# A minibinder against plant eIF4E-1

The target is eukaryotic translation initiation factor 4E-1 from flowering plants (Mesangiospermae).

Target sequence: MAMEEAQKLSTTEKASLNPNPSQIVGEDESGSKKLAYDQYPLEHRWTFWFNNRKSKRPTWGSSMRSIYTFSSAEEFWSVYNNIPHPSKLPAPADFHCFKYNIEPKWEDPVCANGGKWTLTFQKEKCDNSWLYTLLAMIGEQFDYGDEICGAVVSVRVRQDKIALWTKNASNEAAQLSIGRQWKEFLNCNEPMRFMFHEDAQKHGRAAKNRYVI

Starting binder: MSDFERAIRMLERAYERSPDGRRAYILAVLLRRRLVEEFDDPEDRERGLRLVERIRERYRERERRRRR

Backbone model:
Amino acid sequence: MAMEEAQKLSTTEKASLNPNPSQIVGEDESGSKKLAYDQYPLEHRWTFWFNNRKSKRPTWGSSMRSIYTFSSAEEFWSVYNNIPHPSKLPAPADFHCFKYNIEPKWEDPVCANGGKWTLTFQKEKCDNSWLYTLLAMIGEQFDYGDEICGAVVSVRVRQDKIALWTKNASNEAAQLSIGRQWKEFLNCNEPMRFMFHEDAQKHGRAAKNRYVI
Amino acid sequence: MSDFERAIRMLERAYERSPDGRRAYILAVLLRRRLVEEFDDPEDRERGLRLVERIRERYRERERRRRR
């Protein structure tokens, strides 16, 4: 038992993944030191938000709570691993992950002329797609990353949705690039639709999707 | 597609699209924890970790050149 324990974790993989932070910092180069678990920087700062849509407040924006603002890979995992997955949330609820200083509402000046790509999932089937949306976004895998405002997962009674919010809805080339890359990252073969926030505001359920891919 | 295959495809695309290696390495650090913690197949884990190391080497080489 004891000899087997020392042997099983002796692989370089296990050793390099030791929860002891000092072993990670003990890697060789100055880049290794710069890339230690708490100081490994993302390209942007991001804020996680939670919205309990059961709130009786006059506007849905007043029920939103920021959870944490993060700027490193380690901080991201610390938040993500300590909040429930979307499949565990009681409907209705939302998580948001938006660039720092962009509030996750269409009235925010950065979002006001924007829109969103939306994917719909059967209940409790979006957890991995949510994670990989977050990883692609905070890992800067979109060619038009400057257009990205943030991502939203919405837990509802009949179905769940993930939306990717962008700032200039009328920039069709940017929105098509983002949508196609998002489908690629998620290996999505279903049609994906983009709606302008302005259209959703004005027309509700009658609002049209301006782009489809 | 399996969750593992999705992770690997993201890393492969990032490797191909990031000549300086920084954004690919950011993604690789993010996914390394998932590869270790969430995938039990040793062959999948080894494949994923080799790709992470290739991305890390490209980033480290670019950083050495940039600082000189």

All structures and binding effects here are computed rather than measured, and they may be mistaken.

## Helix 2 along the target surface

The first candidate is V29A, which trims a valine in binder helix 2 that rests against target Y40. Compared with the starting design, it produces tighter predicted binding and becomes the incumbent, the best design so far. The alanine still meets Y40, but the binder settles differently and its R34 now touches target W77. The smaller side chain may let the helix seat more comfortably.

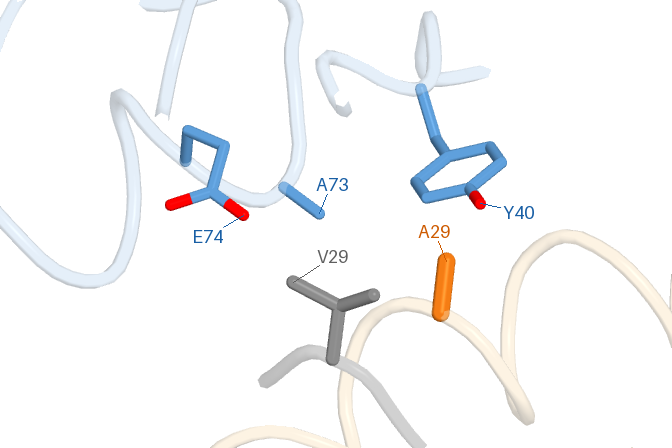
V29A beside target Y40, A73 and E74, with the old side chain gray, the new one orange and target residues blue. Throughout, dashed lines are the polar contacts of just the one model drawn; the text goes by what most predictions agree on, which may be fewer bonds.

R22M+L30F changes two helix 2 residues: R22 forms a salt bridge with target E43, and L30 nestles among target L42, A73, F76, L135 and I138. This candidate behaves in the model as a severely compromised binder. It has no reliable placement, so there are no new contacts to read. A ring may be too bulky for the leucine's pocket, but the loss of the arginine could also matter.

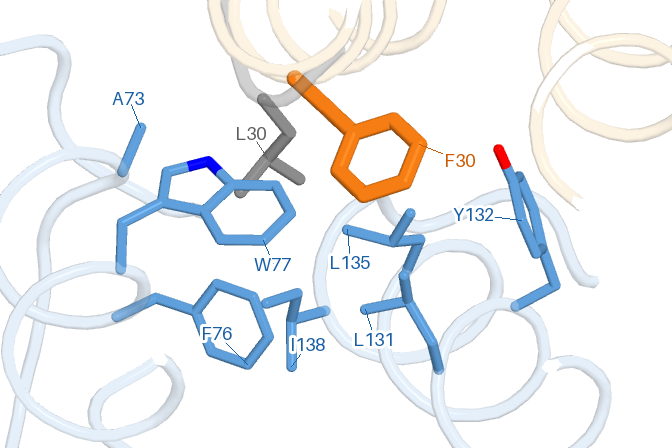
L30F, laid onto the earlier design's pose, among target A73, F76, W77, L131, Y132, L135 and I138.

R23Q replaces a helix 2 arginine that lies against target E140 and hydrogen-bonds to its backbone. Placed in the incumbent, it shifts predicted binding unfavorably. Glutamine still touches E140, but the position's hydrogen bonds to that loop disappear, as does one from binder R6 to target N128. These losses do not establish the cause, or show that arginine is required.

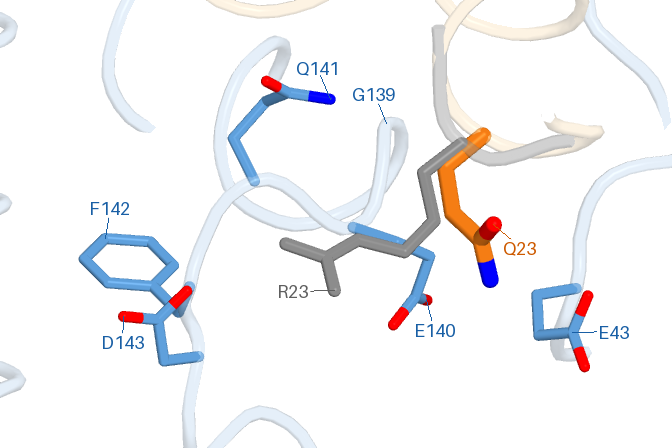
R23Q beside target E43 and the stretch from G139 to D143.

## Helix 1 against target Y132

M10F puts a ring in place of a helix 1 methionine that contacts target Y132 and A136. The computed verdict is destabilizing for binding. Phenylalanine keeps both neighbors and adds target L135 and F185, yet the binder moves, losing hydrogen bonds from R6 to target N128 and from R23 to target Q141. The rigid ring probably gains its contacts at the expense of the surrounding fit.

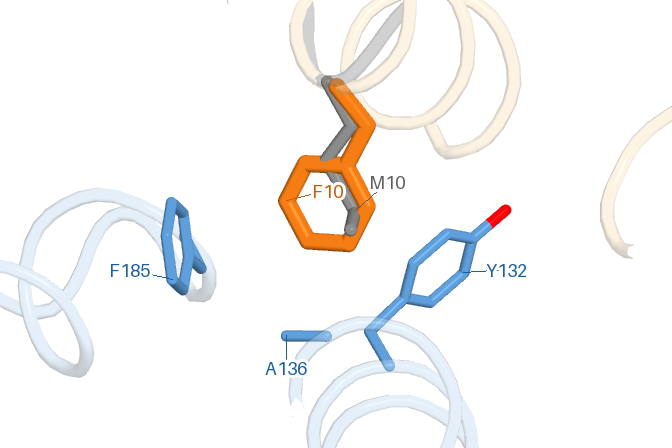
M10F near target Y132, A136 and F185, with the old binder laid onto the new pose.

D3A+M10L alters the same methionine together with D3, also in helix 1, which hydrogen-bonds to target N128 and Y132. Against the incumbent, the pair is predicted to make a much poorer binder. A3 only grazes Y132, L10 trades A136 for F185, and binder M1, R6 and A7 lose contacts as the pose changes. The aspartate may anchor this end of the helix, though the leucine could share the blame.

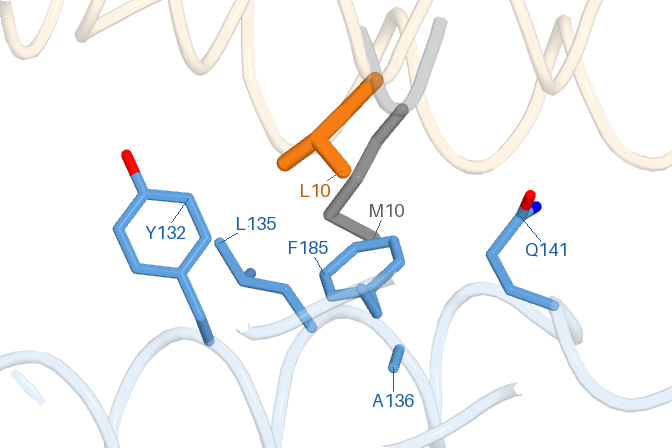
M10L among target Y132, L135, A136, Q141 and F185.

## The end of helix 2 and target W77

In R34L+E38R, the outgoing R34 of helix 2 lies on target W77 and L131 and hydrogen-bonds to Y132, while E38 has no lasting partner. Per the model, the pair probably enhances recognition of the target, and it becomes the incumbent. L34 sits against W77 and Y132, R38 hydrogen-bonds to target N128, and binder L31 and R56 pick up target L135 and Y37, although R6 loses its hold on N128 and L186. Leucine plausibly suits this aromatic patch better than a charged side chain, but neither mutation is tested alone.

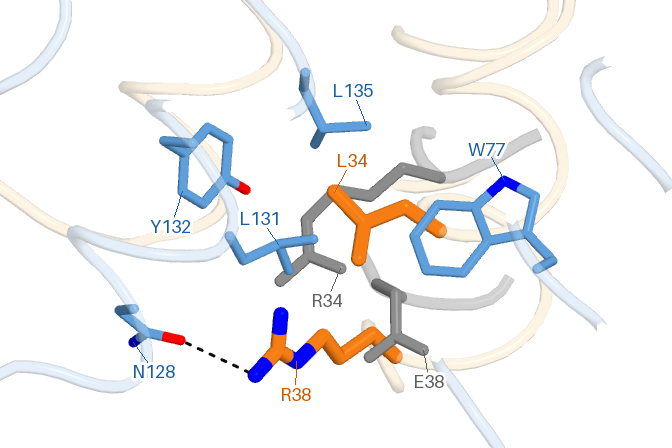
R34L+E38R near target W77, N128, L131, Y132 and L135.

R33W+R60Q replaces the adjacent arginine, which leans on target W77, and one in helix 3 that has no stable contact in the incumbent. The pair produces about equivalent predicted binding and is not kept. W33 stays on W77 and reaches target N81, Q60 finds no partner, and binder R56 leaves target Y37. Arginine's long aliphatic stem may already supply the packing that is useful here.

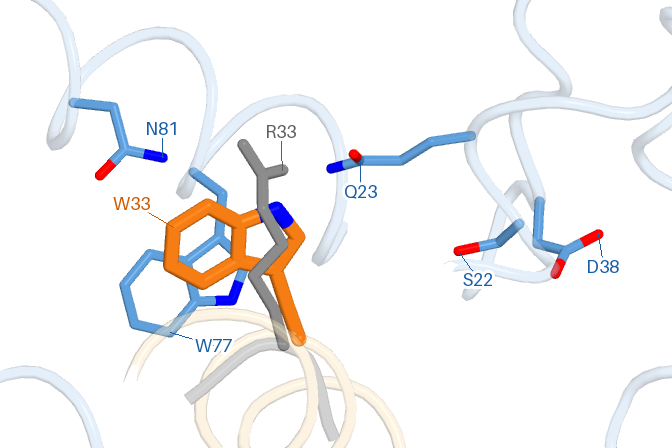
R33W with target S22, Q23, D38, W77 and N81.

## The start of helix 2 and the loop at target E140

R23A strips back the arginine that now hydrogen-bonds to the backbone of target E140 and F142. The candidate behaves in the model much like the incumbent, which stays. Alanine only touches E140, while binder R22 and Y25 gain hydrogen bonds to target Y40 and Y37, perhaps in compensation. The arginine's bonds thus look dispensable in this background, so their loss is an incomplete explanation for R23Q.

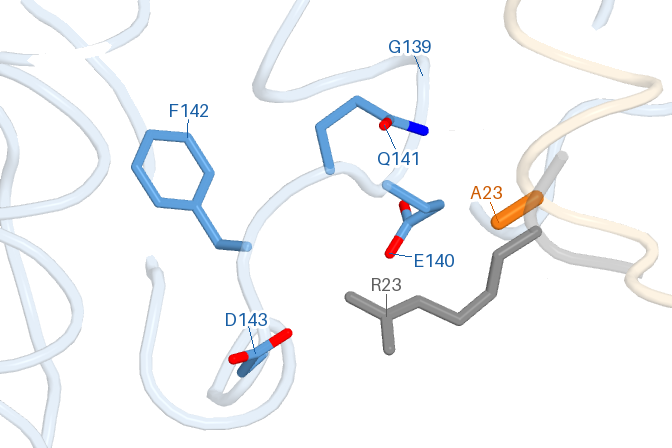
R23A beside target G139, E140, Q141, F142 and D143.

R23L+Y25F changes that arginine again and removes the hydroxyl from Y25, a helix 2 residue lying on target Y40. Placed in the incumbent, the pair shifts predicted binding very unfavorably. L23 touches E140 without hydrogen bonds, and F25 contacts both target Y37 and Y40. Since alanine also lacks those bonds, the contacts do not explain so large a drop.

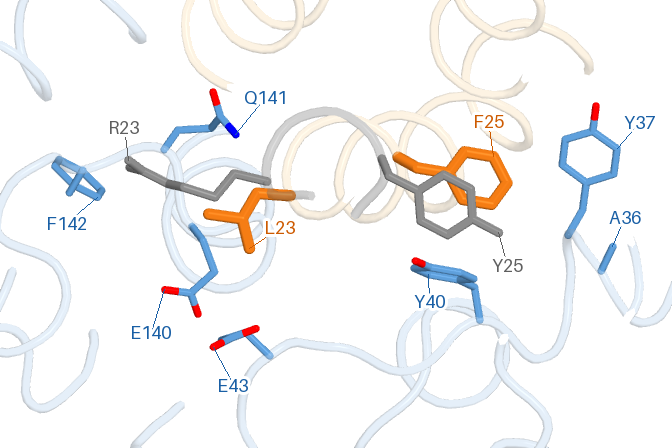
R23L+Y25F with target A36, Y37, Y40, E43, E140, Q141 and F142.

R22E+L27T reverses the charge that pairs with target E43 and shortens a helix 2 leucine resting on target Q141. The computed verdict is strongly destabilizing. E22 hydrogen-bonds to target Y40 but sits close to E43, and T27 hydrogen-bonds to Q141 and the backbone of G139. Repulsion between the glutamates and the loss of nonpolar bulk at 27 are both plausible costs, and the new bonds evidently do not offset them.

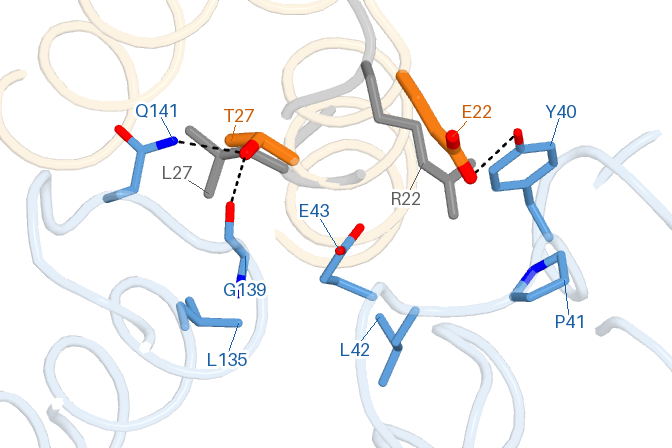
R22E+L27T with target Y40, P41, L42, E43, L135, G139 and Q141.

R23L+R47E again swaps the arginine on the target's E140 loop, this time alongside a helix 3 arginine with no persistent contact. Against the incumbent, it is predicted to leave a far poorer binder. L23 once more merely touches E140, and E47 has no steady partner. Leucine is common to both candidates and so is the natural suspect, perhaps as a poor match for this polar loop, but it is never isolated.

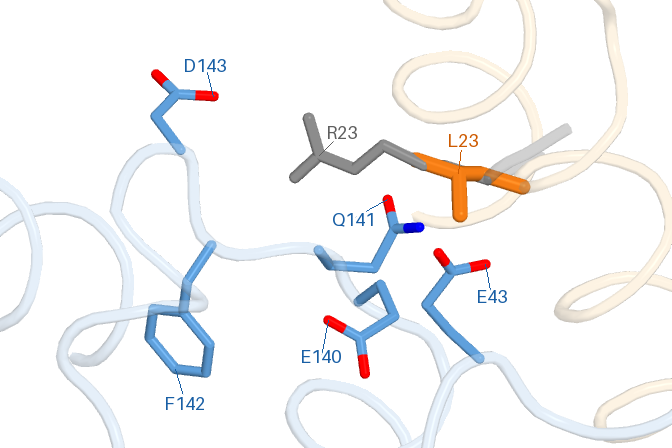
R23L beside target E43, E140, Q141, F142 and D143.

L27F+R60E enlarges the leucine on target Q141 and reverses the charge of the unengaged R60 in helix 3. Per the model, this probably enhances recognition, and the candidate takes over as incumbent. F27 spans target L135, G139 and Q141, and the backbone of binder Y25 gains a hydrogen bond to target Y37. The ring probably fills the space left by glycine's missing side chain. E60 makes no stable contact, though an indirect contribution cannot be excluded.

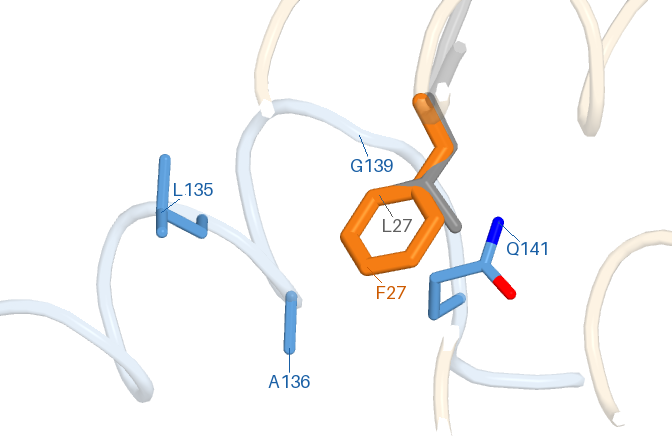
L27F against target L135, A136, G139 and Q141.

F27A+R33M removes that ring from L135, G139 and Q141 and replaces the arginine on target W77. The pair produces looser predicted binding than the incumbent. M33 still meets W77, but A27 retains only Q141, and binder D3, M10 and Y25 each lose an interaction. This fits a preference for bulk at 27, although the methionine may contribute.

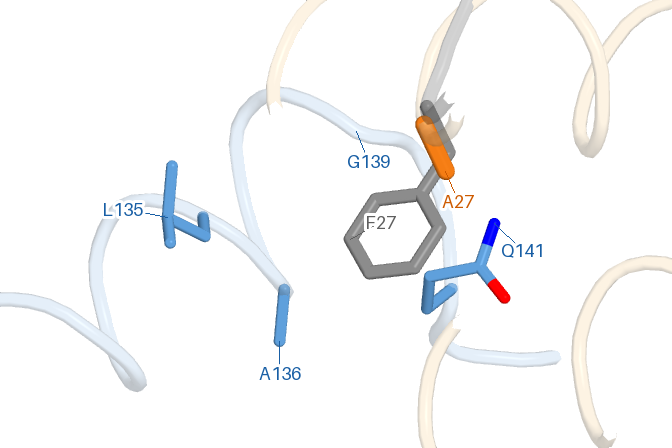
F27A with target L135, A136, G139 and Q141.

## The binder's N-terminus and helix 1

S2T adds a methyl group to a loop residue with no regular target contact. It behaves in the model as a binder equivalent to the incumbent and is not carried forward. Threonine likewise stays clear of the target, which probably explains the indifference, even though binder R23 loses its bond to target F142.

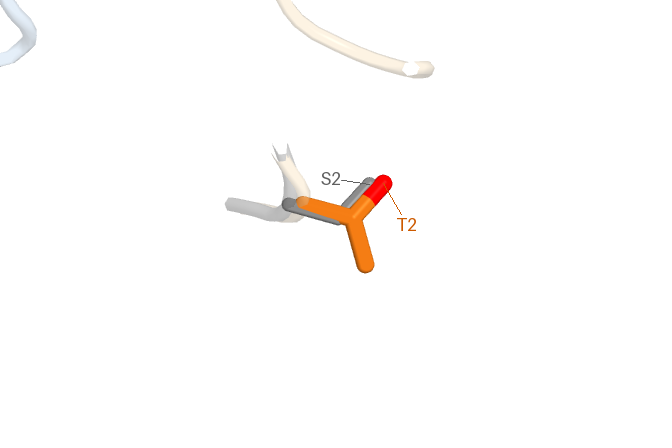
S2T, with no target residue near enough to draw.

D3F+R13T replaces two polar residues in helix 1. D3 hydrogen-bonds to target N128 and Y132, while R13 pairs with target E184, bonds to the Q141 backbone and lies on F185. Placed in the incumbent, the mutations shift predicted binding sharply for the worse. F3 rests on Y132 and F185, T13 has no steady contact, and the binder moves, pulling its M1 and M10 off target N187 and Y132. Nonpolar packing apparently cannot replace these polar anchors, though their individual shares are unknown.

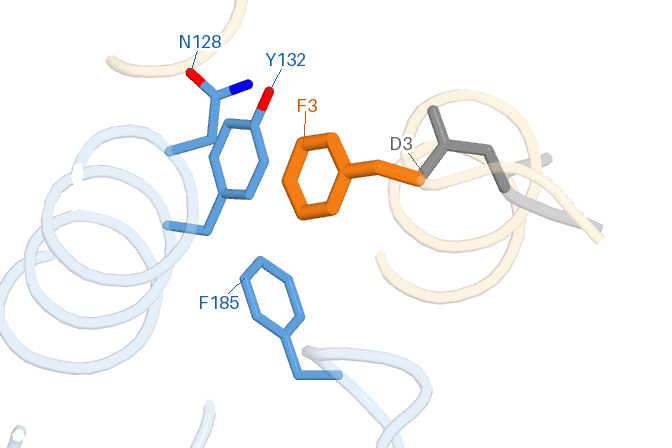
D3F beside target N128, Y132 and F185.

## What the target asks of a binder

The best design carries V29A+R34L+E38R+L27F+R60E. It is predicted to bind far better than the start, with a confidently modelled interface.

Final binder: MSDFERAIRMLERAYERSPDGRRAYIFAALLRRLLVERFDDPEDRERGLRLVERIRERYEERERRRRR

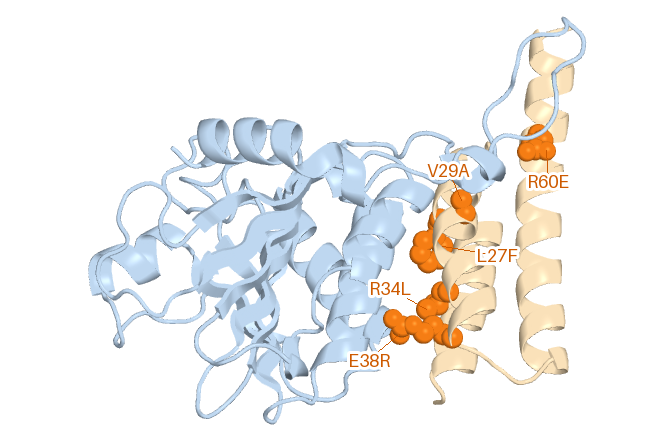
The whole final complex, target pale blue and binder pale orange, with side chains that differ from the start as orange spheres.

The predictions favor a nonpolar face on binder helix 2: phenylalanine at 27 over target L135 and G139, a small residue at 29 near Y37, leucine at 30 in the pocket around F76 and I138, and leucine at 34 against W77 and Y132. Of these, only alanine at 29 is tested alone. In helix 1 they favor flexible methionine at 10, against target Y132 and F185.

Around that core, the predictions favor keeping binder D3 for target N128 and Y132, R13 for E184 and R22 for E43, although this evidence comes from paired mutations. Binder positions 2 and 33 appear more forgiving, and 23 accepts alanine as well as arginine.

They argue against phenylalanine at 10 and glutamine at 23, and less certainly against phenylalanine at 30, leucine at 23, a small residue at 27 or an acid facing target E43. Added contacts are a poor guide by themselves, since a larger side chain can touch more of this target and still weaken predicted binding.